Client: The site that interests me has an exposed phenylalanine beside a run of charged helical residues. It belongs to ribosome-binding factor A from Candidatus Terrybacteria, and the binder is an antibody Fv.

The target is: MDRAKIKKKERLISLLAEIGGSFVRFEVDPNAMVTVTRTELSDDSRTVKFLVSIFPKNKEREILARLNKKNSVFKNYLKAKTRMKFLPSAFFDLDRSWEVELKIGSIKI

The starting design is: VH: EVQLVQSGAEVKKPGASVKVSCKASGYTFTDDFMYWVRQAPGQGLEWIGEIYPDTGGTNFNEKFKSRATLTVDTSTSTAYLELSSLRSEDTAVYYCARDFEYSYWGQGTLVTVSS VL: DIQMTQSPSSLSASVGDRVTITCKASQNIIGFLAWFQQKPGKAPKGLIYSVNSLQSGVPSRFSGSGSGTDFTLTISSLQPEDFATYYCQQDIRIPWTFGQGTKVEIK

Backbone model:
Amino acid sequence: MDRAKIKKKERLISLLAEIGGSFVRFEVDPNAMVTVTRTELSDDSRTVKFLVSIFPKNKEREILARLNKKNSVFKNYLKAKTRMKFLPSAFFDLDRSWEVELKIGSIKI
Amino acid sequence: EVQLVQSGAEVKKPGASVKVSCKASGYTFTDDFMYWVRQAPGQGLEWIGEIYPDTGGTNFNEKFKSRATLTVDTSTSTAYLELSSLRSEDTAVYYCARDFEYSYWGQGTLVTVSS
Amino acid sequence: DIQMTQSPSSLSASVGDRVTITCKASQNIIGFLAWFQQKPGKAPKGLIYSVNSLQSGVPSRFSGSGSGTDFTLTISSLQPEDFATYYCQQDIRIPWTFGQGTKVEIK
């Protein structure tokens, strides 16, 4: 992949991360905080995966379930915010990278 | 096939409580929110609240929050709505519905509040 | 609370007619909009979610459009089984609110 294509993909991922971050603010539970921490775009750019952090921890499953049922609304939201020709489908999953880093740090000691 | 089967019709006096059940089958009960919606005779639809059976987490329409209790029994795949301090304006058909975009609603439970 | 206002409240139409029902939100709801059909004595049935996505098994004569605050349900060629009451609903902010309904009757 040449440098121009890599730069275009990186700019698209940045844009999607910003829009995904705004989208999760529509979470209806007033006692929950949802943050997009990482954004991954598939090689064919048809699928965007948002890795999220959810607080408190005991709400993770229900909020993640709600987010993933609203992926069709995400396409409409993206269409309203951008002029993209092709709109990717969204998927949401928990960002567990901090849990992995904590476990690796303990072992290294 | 997904089914939501509700308890039978109830007649209550003002000030009483009612508990409506909704037994789910044909899907994993803990995977989806369960909604409660009511419809007064000849009227539109009014959302009461929701429960996530896996966690017991709830969200309510503030109009009902002080009088409504949502619970589940995961061992029987049954959701419950309890509405207390009943008034005549609470006369309605009460529906449970599997979350969302899904087309699965219970058959409805008529609750009549009359003196 | 976000108010959802439907127009018209009722209409009379013949089989084969094109029917258009509008729904207006009191605030921007983006695309958090669904449509339901209810026949007398029956529970509501989901038709459309996310403005324009048809529920499984819903005939293609049903379509939805709109954004922001103004939304439309269209039935391109009304069939006998389509005589019912139709509701829009927003699910951007709790309480989730419904429009007052539009009754579609036989002319």

How do they meet?

Consultant: That phenylalanine is target F26, with each chain numbered sequentially rather than by an antibody scheme. The light chain covers it and neighbouring target F23, V28 and V73, while the heavy chain faces target R61, E62, R66 and K69. Every structure here, and every gain, loss or lack of effect, is estimated by computation rather than measured.

Client: Heavy-chain F33 lies against target E62 and R66, and light-chain I92 against target F26. What comes of heavy-chain F33Q with light-chain I92T?

Consultant: The modelled interaction gets much weaker, so the starting sequence remains the working design. No reliable pose emerges. Both changes replace nonpolar packing groups with polar ones, and either could be responsible.

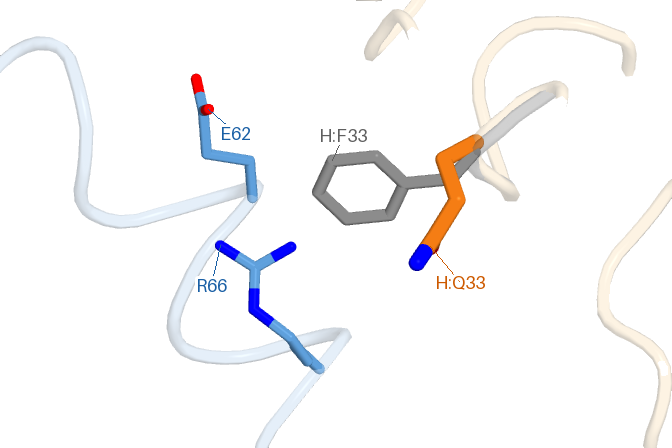
Heavy-chain F33Q is laid onto the earlier pose near target E62 and R66, with the old side chain gray, the new one orange and target residues blue. Here and below, any dashes link polar atoms that lie close in one sampled model; a bond that most other predictions lack is treated as absent in the text.

Client: What about heavy-chain Y52F? The tyrosine, in CDR-H2, rests on target R61, E62 and A65.

Consultant: This strengthens the modelled interaction and joins the working design. Phenylalanine keeps the same partners, and light-chain Y49 gains contact with target S72. The ring seems sufficient here, perhaps because a hydroxyl is costly to bury.

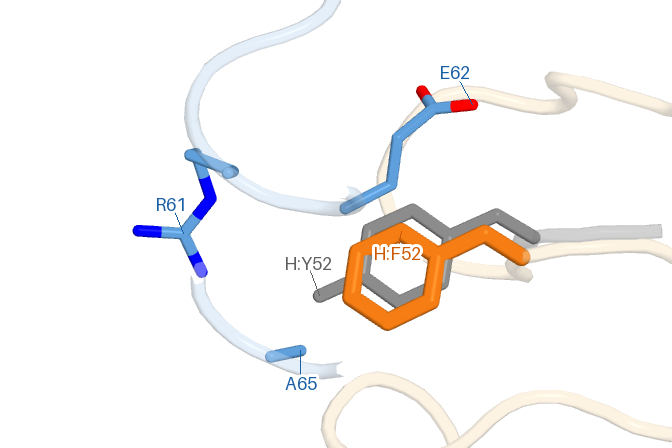
Heavy-chain Y52F is shown with target R61, E62 and A65.

Client: Heavy-chain G57 only grazes target E62. Suppose heavy-chain G57I comes with light-chain I92W, at the contact with target F26?

Consultant: That variant's modelled interaction is far weaker, and its placement is uncertain. Added bulk may crowd either site.

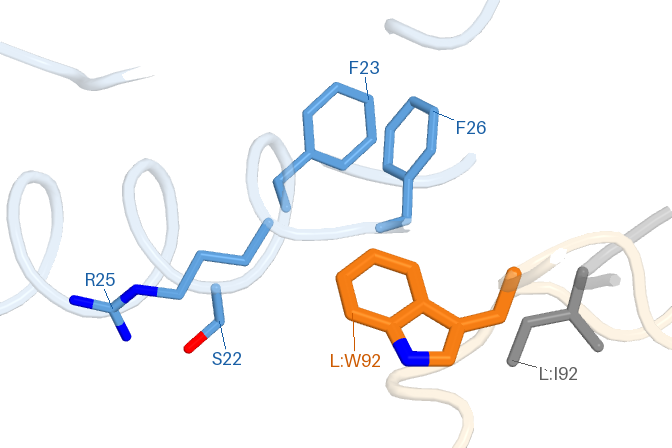
Light-chain I92W appears beside target S22, F23, R25 and F26.

Client: And heavy-chain G57Y alone, replacing that glycine near target E62?

Consultant: The modelled interaction weakens, although the tyrosine lies against target D29 and E62 and hydrogen-bonds to D29. Those contacts don't explain the loss. Glycine may allow a loop shape that other residues strain.

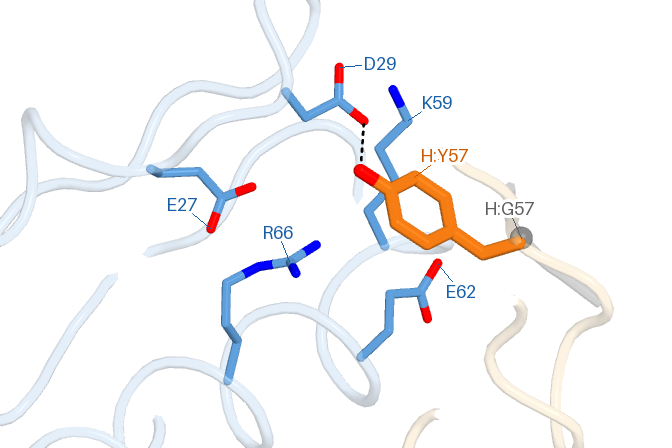
Heavy-chain G57Y is drawn with nearby target residues, including D29 and E62.

Client: Heavy-chain D32 forms a salt bridge with target K69. How does heavy-chain D32Y fare with heavy-chain G57R?

Consultant: It gives a much weaker modelled interaction, with no dependable pose. Tyrosine cannot supply the negative charge that suits the lysine, though losing the glycine may also matter.

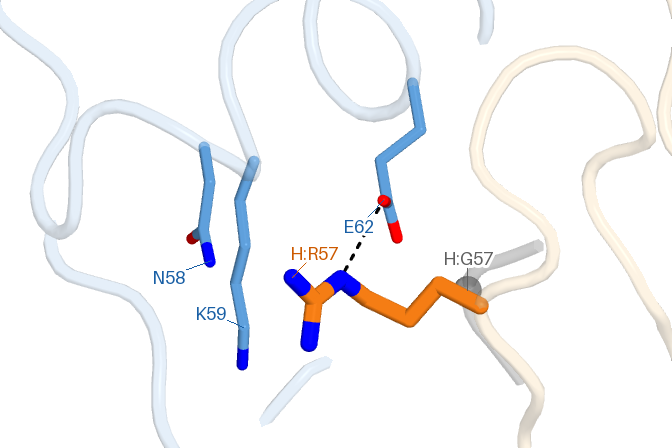
Heavy-chain G57R is shown near target N58, K59 and E62.

Client: At those same positions, facing target K69 and E62, what do heavy-chain D32S and G57L do?

Consultant: Again the modelled interaction weakens greatly and the pose is unresolved. Serine is small, so bulk at heavy-chain position 32 is unlikely to explain both variants. What they share is the loss of the acid and the glycine.

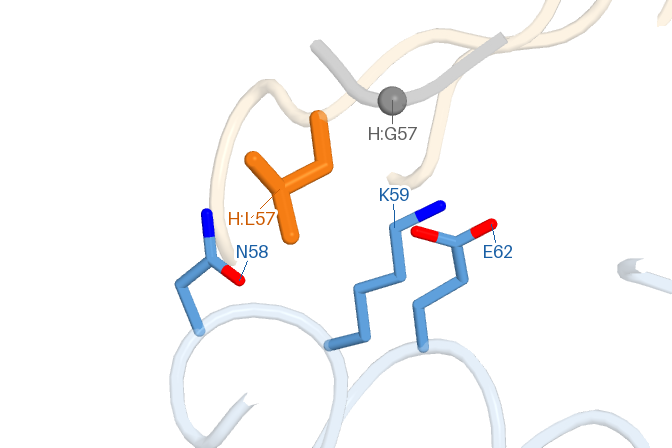
Heavy-chain G57L appears with target N58, K59 and E62.

Client: Heavy-chain F52 sits on target R61, E62 and A65. What happens with F52K?

Consultant: There is a large drop in modelled strength, and no trustworthy pose. Lysine could in principle pair with target E62, but it probably loses the flat packing surface while bringing positive charge near target R61.

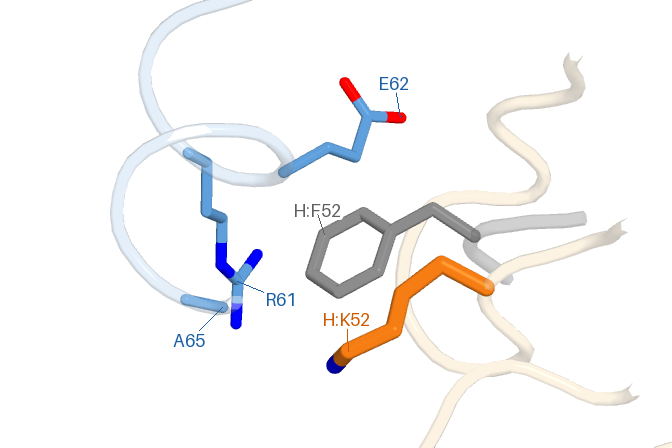
Heavy-chain F52K is drawn beside target R61, E62 and A65.

Client: Light-chain Y49, a framework residue, touches target S72. How about light-chain Y49W together with heavy-chain G57Q, near target E62?

Consultant: The pair makes the modelled interaction much weaker. Without a credible pose, I can't separate the larger ring's effect from that of the missing glycine.

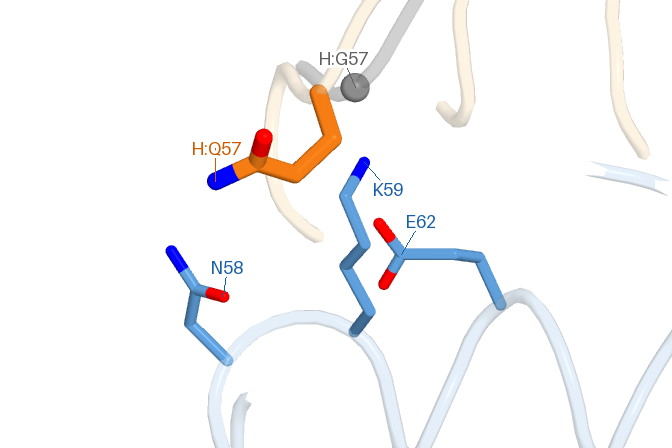
Heavy-chain G57Q is shown alongside target N58, K59 and E62.

Client: What does heavy-chain F33L do alone, where the CDR-H1 ring meets target E62 and R66?

Consultant: It leaves the modelled interaction far weaker, with no settled placement. Leucine is still hydrophobic, so this spot seems to need the ring itself, perhaps as a flat face for the arginine.

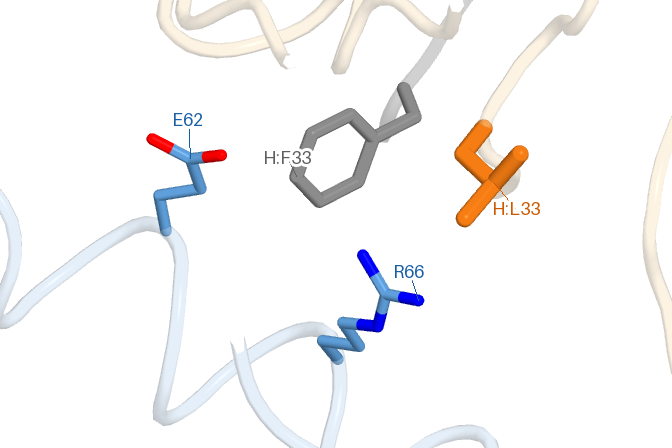
Heavy-chain F33L appears with target E62 and R66.

Client: Light-chain N52, in CDR-L2, just brushes target N76. What about N52S?

Consultant: Modelled strength stays about level, and the working design keeps asparagine. Serine makes no lasting target contact, so there was probably little to lose.

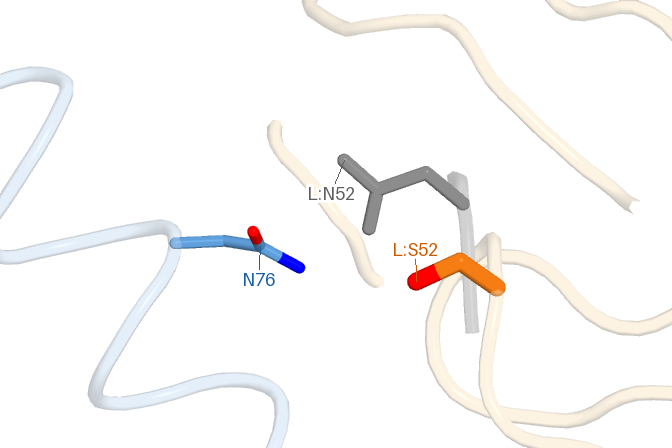
Light-chain N52S is drawn near target N76.

Client: Light-chain F32, in CDR-L1, nestles among target F23, F26 and V73. How does F32M compare?

Consultant: The modelled interaction gets weaker. Methionine still reaches target F23 and V73 but misses F26, which suggests that a broad ring spans this patch better than a flexible chain.

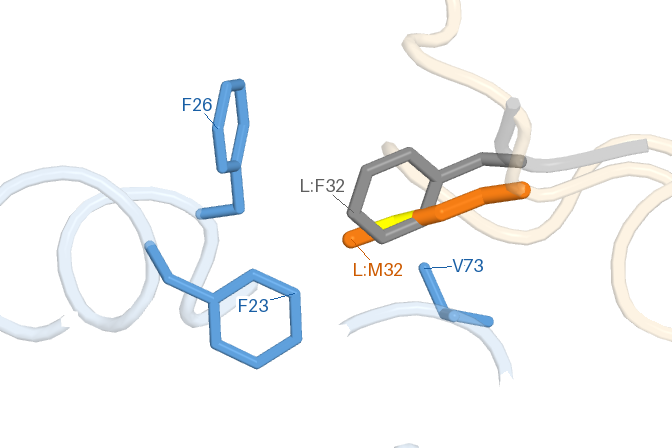
Light-chain F32M is shown with target F23, F26 and V73.

Client: In CDR-H3, heavy-chain Y102 lies along target K69 and hydrogen-bonds to it. What follows from Y102L?

Consultant: A weaker modelled interaction. Leucine has no stable contact with the target. Heavy-chain N59 gains a hydrogen bond to target D29, and heavy-chain F100 meets target K70, but these apparently don't replace the tyrosine's contribution.

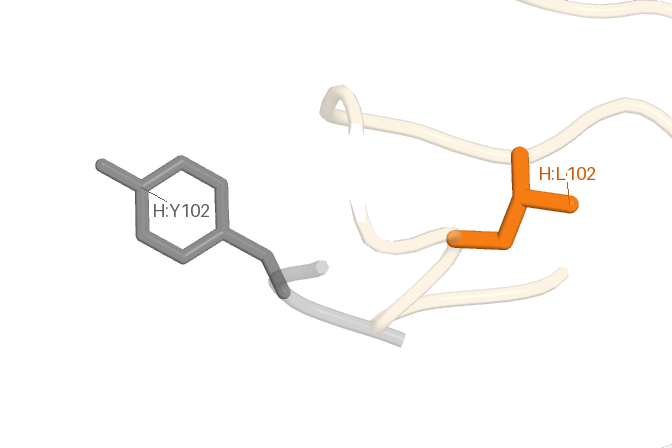
Heavy-chain Y102L is shown with the old binder laid onto the new pose and no target residue close enough to draw.

Client: In CDR-L3, light-chain D91 makes a salt bridge with target K70, and light-chain W96 touches target V28. What about D91Q with W96F?

Consultant: The modelled interaction gets much stronger, and both changes enter the working design. The glutamine only skims target V28, while the phenylalanine stays against it. Contacts alone don't account for this, since a salt bridge disappears. Burying the acid may have cost more than its pairing returned, or the smaller ring may fit better. Neither change appears alone, so neither gets the credit.

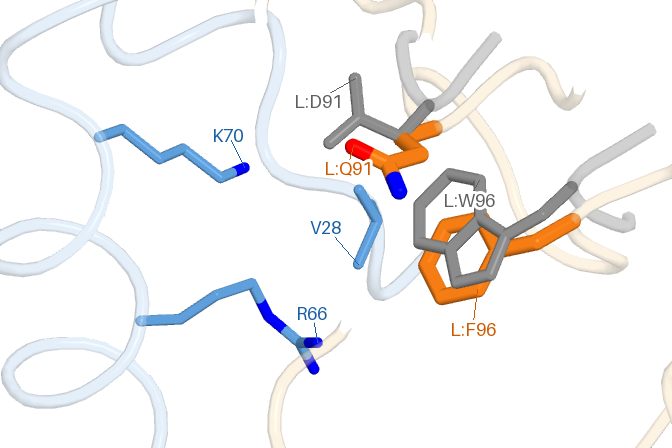
Light-chain D91Q and W96F appear with target V28, R66 and K70.

Client: Heavy-chain N59 lightly touches target D29 and R66. Light-chain S50 fits against target S72 and V73, with hydrogen bonds to target N76 and the V73 backbone. What do heavy-chain N59K and light-chain S50Q give?

Consultant: Together they weaken the modelled interaction sharply, leaving no reliable pose. Glutamine may be too long for the serine's niche, and lysine may repel target R66.

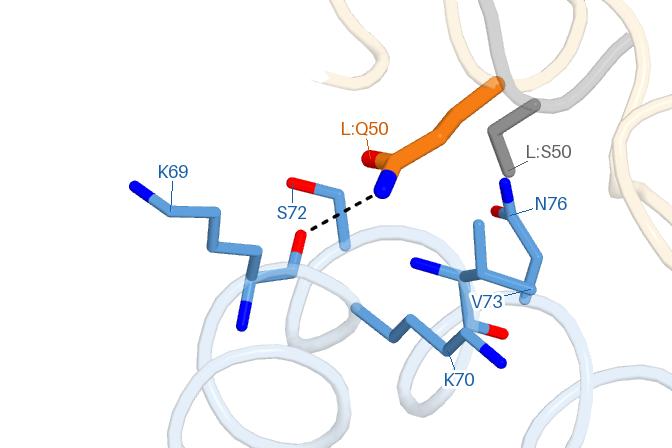
Light-chain S50Q is drawn among target residues including S72, V73 and N76.

Client: Heavy-chain E101 has only glancing contact with target K69 and K70, and light-chain I94 rests on target V28. How about heavy-chain E101D with light-chain I94R?

Consultant: The modelled interaction comes out much weaker. The aspartate has no consistent target contact, and the arginine lands near target R66, where like charges probably repel. Light-chain F96 also shifts from target V28 to R66.

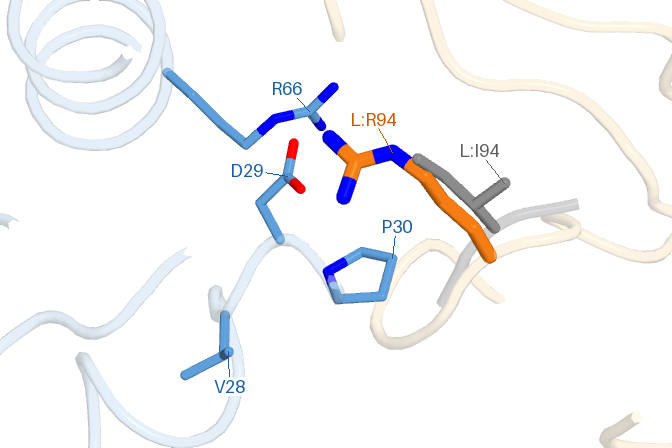
Light-chain I94R is shown with target V28, D29, P30 and R66.

Client: And heavy-chain E101D with light-chain I94W, replacing the same isoleucine on target V28?

Consultant: Here the modelled interaction strengthens, and the working design takes both. Tryptophan stretches across target V28, D29 and P30, while the aspartate again lacks a steady partner. Heavy-chain D54 gains packing against target R61, and light-chain I92 loses it with target F26. Since this variant and the previous one share heavy-chain E101D, light-chain position 94 accounts for the gap between them, plausibly through broad, uncharged coverage of the loop. The aspartate's own effect remains unknown.

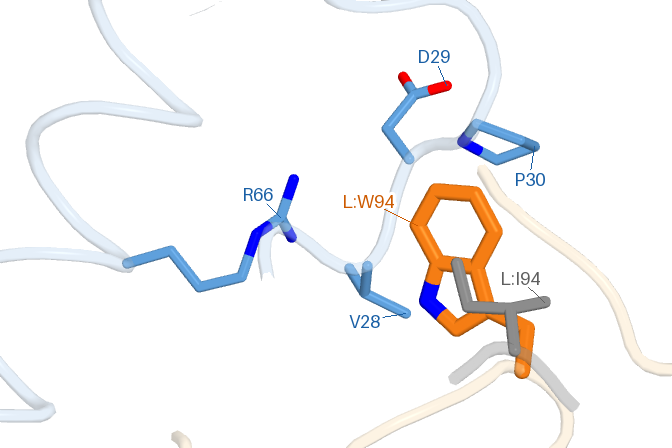
Light-chain I94W is shown with target V28, D29, P30 and R66.

Client: Heavy-chain T55 hydrogen-bonds to target E62. What does T55R do?

Consultant: The modelled interaction is essentially unchanged, so threonine stays. Arginine forms a salt bridge with target E62, touches target N58 and hydrogen-bonds to its backbone, but light-chain W94 loses target P30. These may offset each other, and exposed salt bridges often add little.

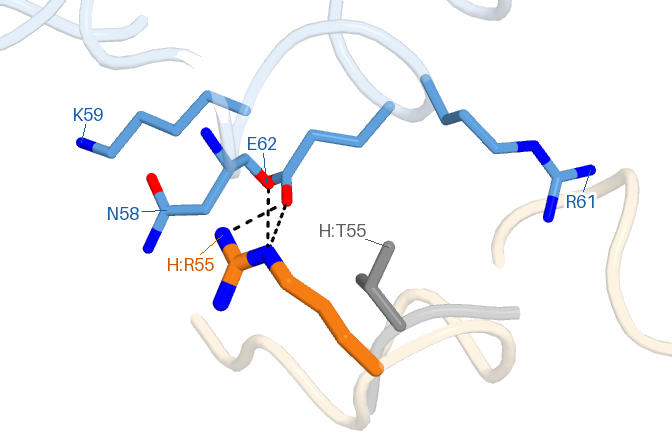
Heavy-chain T55R appears beside target N58, K59, R61 and E62.

Client: Which design comes out best overall?

Consultant: The one carrying heavy-chain Y52F and E101D with light-chain D91Q, I94W and W96F. Its modelled interaction is much stronger than the starting design's, and its interface is predicted with confidence.

Its sequence is: VH: EVQLVQSGAEVKKPGASVKVSCKASGYTFTDDFMYWVRQAPGQGLEWIGEIFPDTGGTNFNEKFKSRATLTVDTSTSTAYLELSSLRSEDTAVYYCARDFDYSYWGQGTLVTVSS VL: DIQMTQSPSSLSASVGDRVTITCKASQNIIGFLAWFQQKPGKAPKGLIYSVNSLQSGVPSRFSGSGSGTDFTLTISSLQPEDFATYYCQQQIRWPFTFGQGTKVEIK

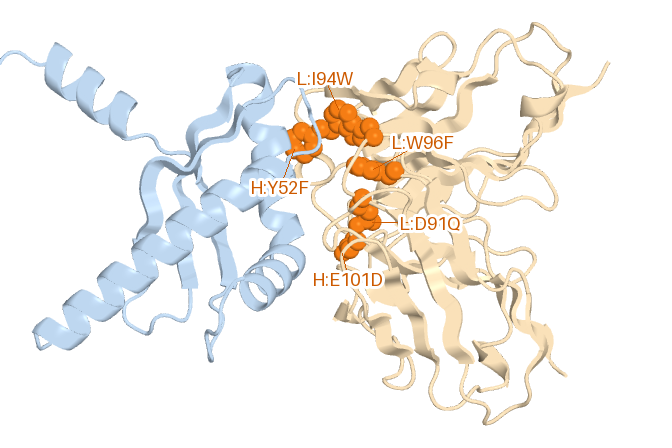
The whole final complex shows the target in pale blue and the binder in pale orange, with side chains that differ from the start as orange spheres.

Client: So what does this target want from a binder?

Consultant: The predictions favor aromatic rings on both parts of the site. Heavy-chain F33 and F52 lie along the target helix from R61 to R66. Light-chain F32 covers target F23, F26 and V73, with light-chain I30 alongside, and light-chain W94 and F96 meet the loop at target V28.

Around those rings, the favored design pairs acids with the target's basic residues: heavy-chain D32 and D99 with target K69, heavy-chain E50 with target R66, and heavy-chain D54 with target R61. Yet it has a neutral glutamine at light-chain position 91, so not every salt bridge needs preserving. The predictions also favor keeping heavy-chain G57 and Y102 and, less certainly, the small light-chain S50.

They disfavor trading interface rings for aliphatic or charged side chains and, judging from paired changes, placing positive charge near target R66. Extra contacts alone are no assurance of a stronger modelled interaction.